# Side-chain replacements in a minibinder against ribosome-binding factor A

The site on ribosome-binding factor A, from an unclassified member of the Elusimicrobiota, posed a mixed chemical problem. A binder had to cover aromatic and aliphatic side chains while accommodating nearby carboxylates and the polar backbone of a strand edge.

Target sequence, possibly one domain of the protein: MSELRAVRISDILRKKIFEIFTRYLRDDMGFTTITEIKLTPDMRCATVFYSVLGTEEDKKKTSKVLYEARPFINSQIGRTLHIKFPPVVRFEYDDTPERATKVLELLNQIEEEKLEHTPELPEEPRRNKKRSKKSKK

Starting binder, 70 residues: GREARVFKFIFEMRLKSGKVVRLEAVKRSRLSDEEAEREARRKFGEYAREIARYLGVDPEDVEYRVRLIR

All structures and effects on binding were computed, and none was measured. In the starting complex, binder strand 2 paired with the target through a backbone hydrogen bond from V26 to target T32. Binder helix 1 lay across target F31, L53 and P97. Each mutant was built from and compared with the working design, the best one up to that point.

## A25T and K43Y

This mutant scored about level with the starting design, which was kept. On strand 2, A25 had packed against target T33, whereas threonine met target T32. On helix 1, Y43 gave up the lysine's salt bridge to target D58, stayed against F31 and L53, and reached G54. The binder shifted, and its R28 formed a backbone hydrogen bond with target M29.

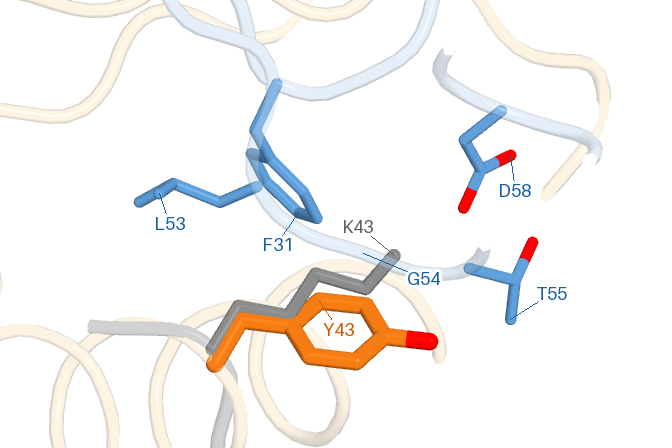
K43Y, with the old side chain gray, the new one orange, and target F31, L53, G54, T55 and D58 blue. Each close-up shows one of several predicted models, with close polar atoms joined by dashes; some don't hold up in repeat predictions, and the text doesn't count them.

## K43E

Predicted affinity rose, and K43E entered the working design. Glutamate kept the packing on target F31 and L53 but exchanged the D58 salt bridge for a hydrogen bond to the G54 backbone. Binder R28 again paired with target M29, and binder E39 came close to the like charge of target D58. Since the R28 bond had also appeared with tyrosine, the G54 bond seemed the likelier source of the gain.

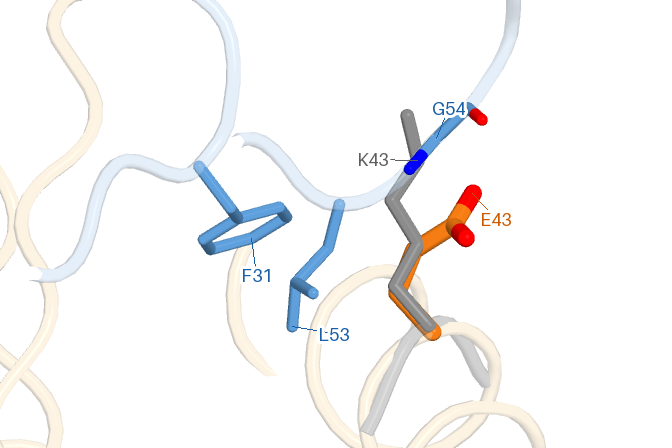
K43E beside target F31, L53 and G54.

## A4L and R41I

The pair scored above the working design, and both were retained. Loop residue A4 had only grazed target D28, while the longer leucine rested against D27 and D28. Position 41, on helix 1, had no stable target contact before or after. Binder R28 also gained hydrogen bonds to the backbone of target F21 and D27. Better seating of this region may have helped, though neither replacement was tested alone.

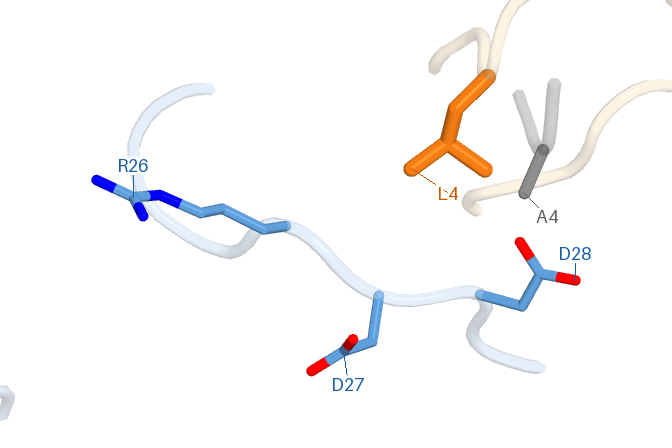
A4L with target R26, D27 and D28.

## E39V and L68V

Predicted affinity fell sharply, and the mutant was dropped. On helix 1, V39 still touched target F31 and removed the like charge near D58. Position 68, on strand 3, had no lasting target contact in either form. The contacts did not explain so large a loss; valine's poor helix propensity or altered packing within the binder might have contributed.

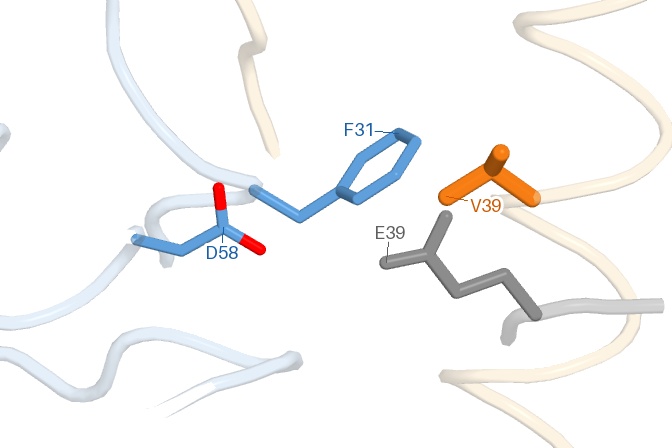
E39V near target F31 and D58.

## A40R and Y64F

This mutant scored far below the working design and was discarded. It could not be placed reliably on the target, so its contacts were unknown. Previously, A40 on helix 1 had sat against target F31, and Y64 on strand 3 had brushed target R127. A bulky arginine may have crowded F31, but the loss of the tyrosine hydroxyl could not be excluded as a cause.

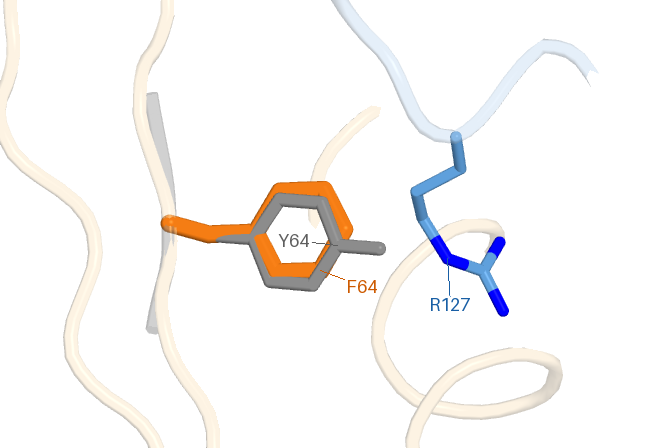
Y64F laid onto the earlier design's pose, with target R127.

## K8R and V21I

Together these raised predicted affinity and were carried forward. On strand 1, R8 lay against target T22 as the lysine had. On strand 2, V21 had scarcely reached target A100, whereas isoleucine packed against T101. Binder Y54 also gained contact with target T101. Fuller coverage of that target helix was a plausible reason for the pair's gain.

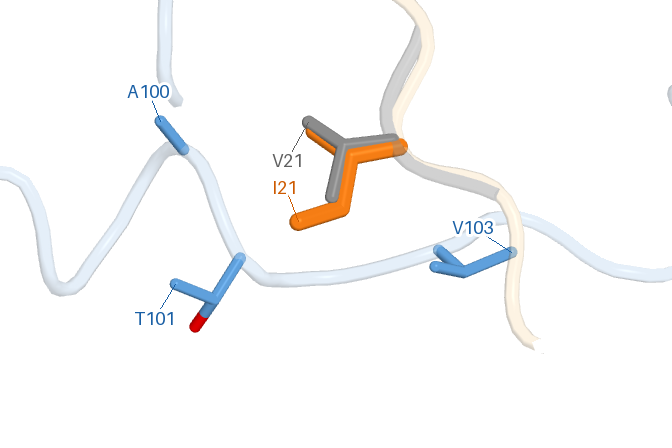
V21I facing target A100, T101 and V103.

## V6A

The mutant scored above the working design and replaced it. Alanine preserved this strand 1 contact with target T22, and binder L4 gained packing on target R26. The smaller side chain may have let the neighbouring binder loop settle closer.

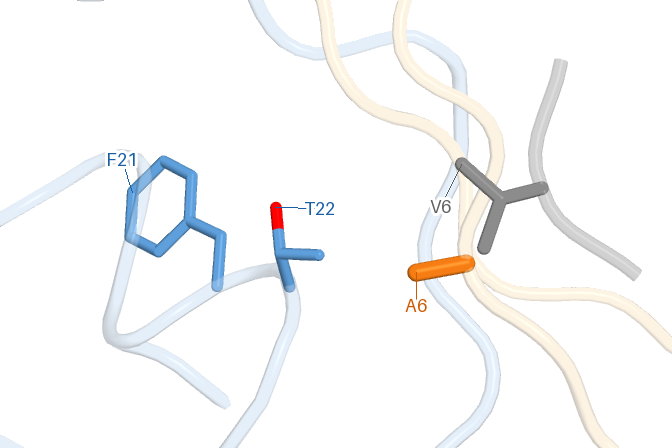
V6A next to target F21 and T22.

## E50R

Predicted affinity hardly moved, so E50 stayed. On helix 1, a glancing contact with target P97 became a salt bridge to target D95. An exposed ion pair often barely repays the cost of shedding water, which may have been the case here.

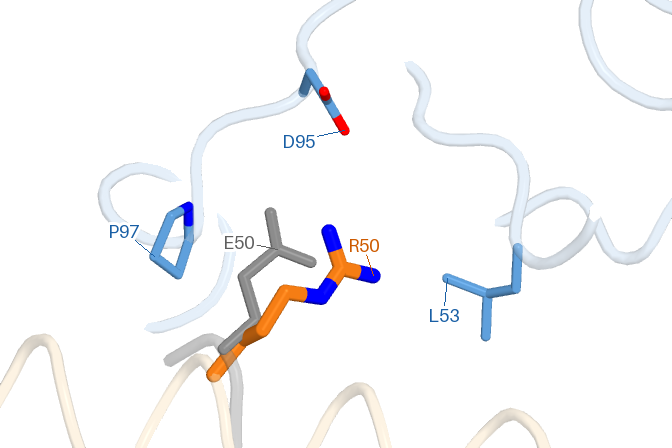
E50R with target L53, D95 and P97.

## F9E

A large fall in predicted affinity followed, and F9 was kept. Glutamate on strand 1 still reached target F31, but it put a charge against that ring where an aromatic partner had been. Binder R8, R28 and E39 lost packing on target T22, D28 and F31, respectively. The phenylalanine probably supplied nonpolar cover that also steadied the surrounding interface.

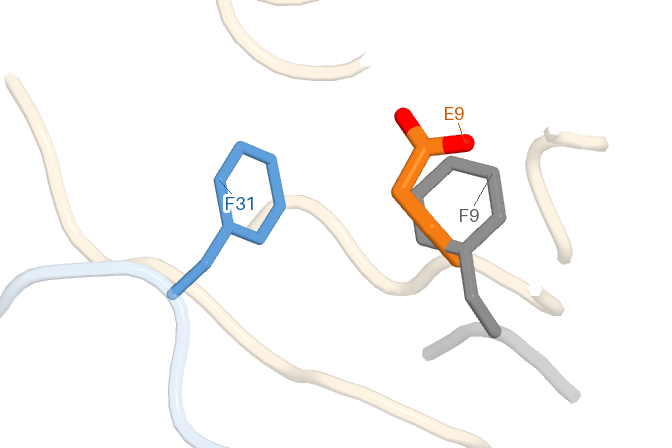
F9E against target F31.

## A25S

This replacement scored about the same as the working design and was not adopted. Where alanine on strand 2 had packed against target T33, serine hydrogen-bonded to T33 and the T32 backbone. Binder L23 gained contact with target T33, but binder E24 lost its backbone hydrogen bond there. The exchanges apparently cancelled.

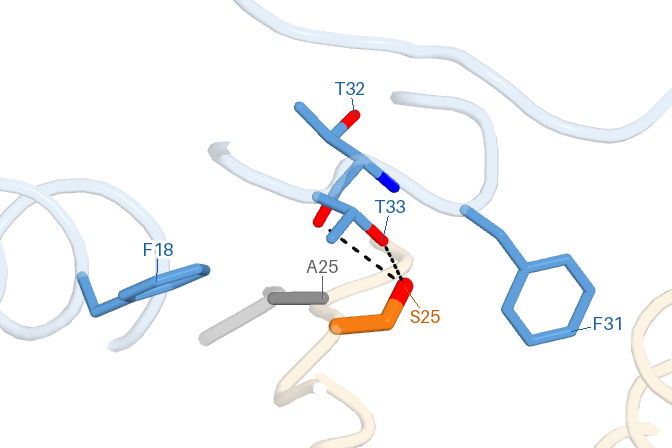
A25S among target F18, F31, T32 and T33.

## E12D and R22V

Predicted affinity was essentially unchanged, as was the working design. Shortening E12 on strand 1 withdrew a negative charge from near target E111. On strand 2, V22 lost the arginine's salt bridge to E111 and only skimmed target V103, L104 and N108. Removing a repulsion may have offset removing an attraction.

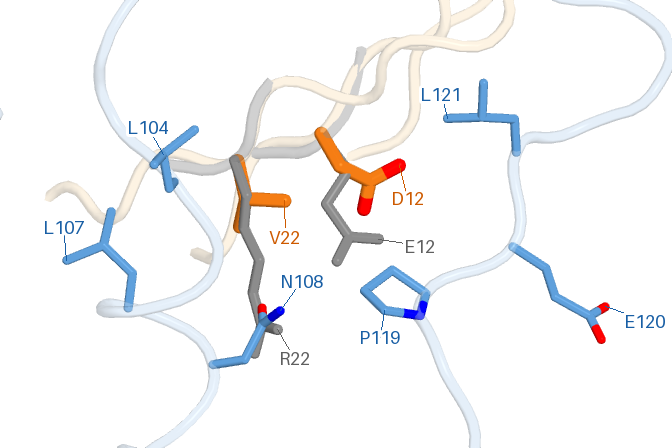
R22V and E12D, with target residues including L104, L107 and N108.

## K27H and F44Y

The mutant scored below the working design and was set aside. H27 on strand 2 retained the lysine's contacts with target G30 and F31. Y44 on helix 1 stayed against target F31 and L53 and added a hydrogen bond to T33. However, that threonine lost its backbone hydrogen bond with binder E24 and its packing with binder A25. The new hydroxyl may have disturbed the strand pairing, although the histidine could also have been responsible.

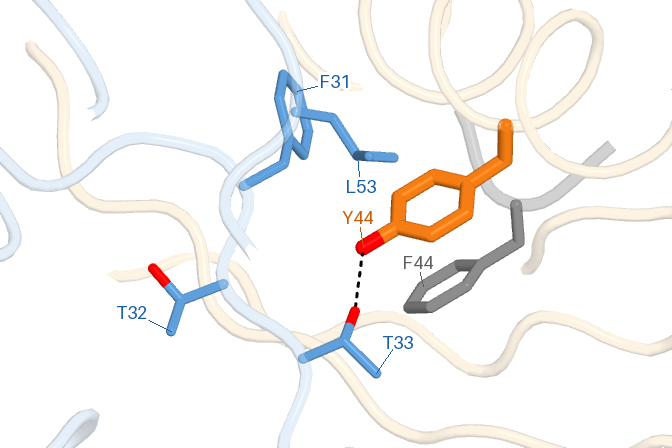
F44Y beside target F31, T32, T33 and L53.

## R14K

Predicted affinity held steady, and R14 remained. Neither side chain at this strand 1 position made a persistent target contact, and the charge was conserved. Binder R8 slipped off target T22 at no evident cost.

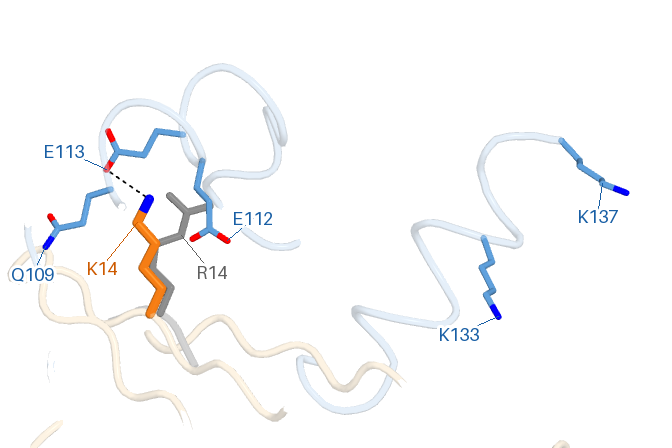
R14K with target Q109, E112, E113, K133 and K137.

## S29G and E63Q

With this pair predicted affinity rose, and both joined the working design. Position 29 on strand 2 only brushed target D28, before and after, while position 63 on strand 3 had no stable target contact. The binder shifted, and its F44 lost contact with target F31. These contacts left the gain unexplained, though added backbone freedom or altered charge might have mattered.

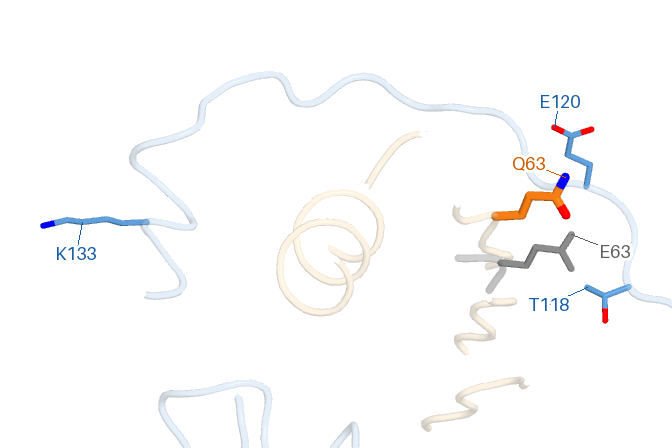
E63Q with target T118, E120 and K133.

## R53K

The mutant scored on a par with the working design and was not taken forward. Both residues at this helix 1 position were positively charged, and neither engaged the target steadily. Binder E50 lost contact with target P97 without apparent penalty.

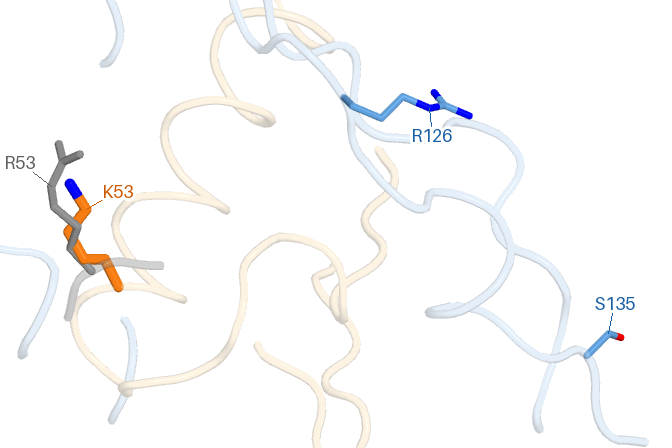
R53K with target R126 and S135.

## A6I and E24L

Predicted affinity fell, so neither replacement was kept. I6 on strand 1 still met target T22. L24 on strand 2 preserved the packing on target F18 and the backbone hydrogen bond to T33, but binder A25 lost its contact with that threonine. A penalty for bulk at position 6 would fit the V6A result, although E24L was not tested separately.

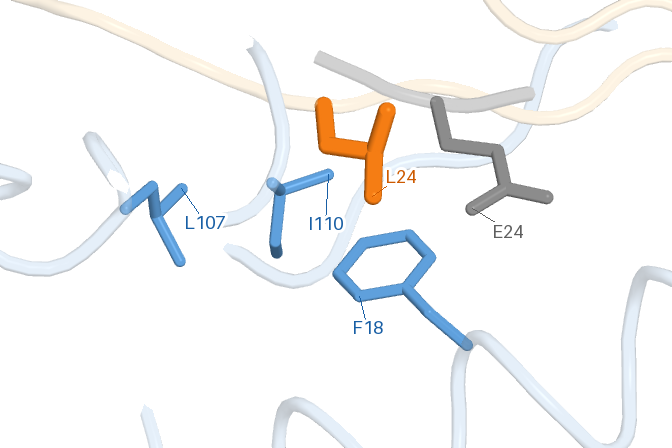
E24L near target F18, L107 and I110.

## The final design and what the target favored

The best design carried A4L, V6A, K8R, V21I, S29G, R41I, K43E and E63Q. It scored far above the start, and its interface was predicted with confidence.

Final binder: GRELRAFRFIFEMRLKSGKVIRLEAVKRGRLSDEEAEREAIREFGEYAREIARYLGVDPEDVQYRVRLIR

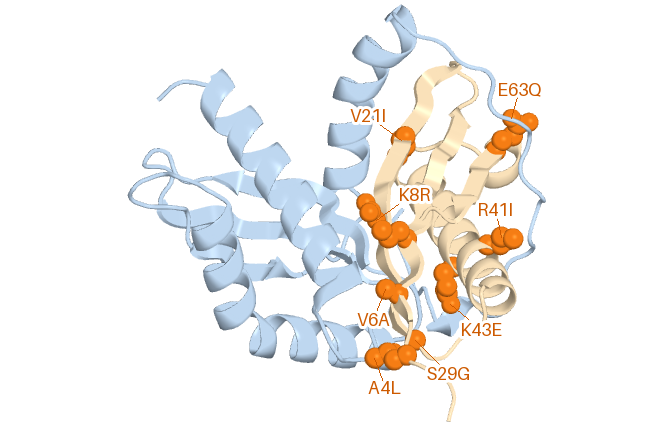
The final complex, with the target pale blue, the binder pale orange and the side chains that differ from the start as orange spheres.

The predictions favored a binder strand paired with the target's strand edge, with backbone hydrogen bonds from binder E24 and V26 to target T33 and T32. The nonpolar V26 side chain covered target F18 and F21. Binder R28 extended this network, bonding to the backbone of target F21, T22, L25, D27 and M29.

Target F31 and L53 formed the main nonpolar patch, covered by binder F9, A40, F44 and Y47 along with K27, E39 and E43. Here the predictions favored an aromatic residue at binder position 9, glutamate at 43 and probably a small residue at 40. At the edges, they favored alanine at binder position 6 and, on evidence from paired replacements, larger aliphatic residues at 4 and 21. Binder I21 finished against target L104, with binder Y54 and L55 covering target T101.

The clearest thing to avoid was a carboxylate at binder position 9. Bulk at 6 or 40, valine at 39 and a hydroxyl at 44 were also suspect, though each came with a second replacement. New salt bridges or side-chain hydrogen bonds brought no reliable rise in predicted affinity, particularly when an existing backbone bond was lost in exchange.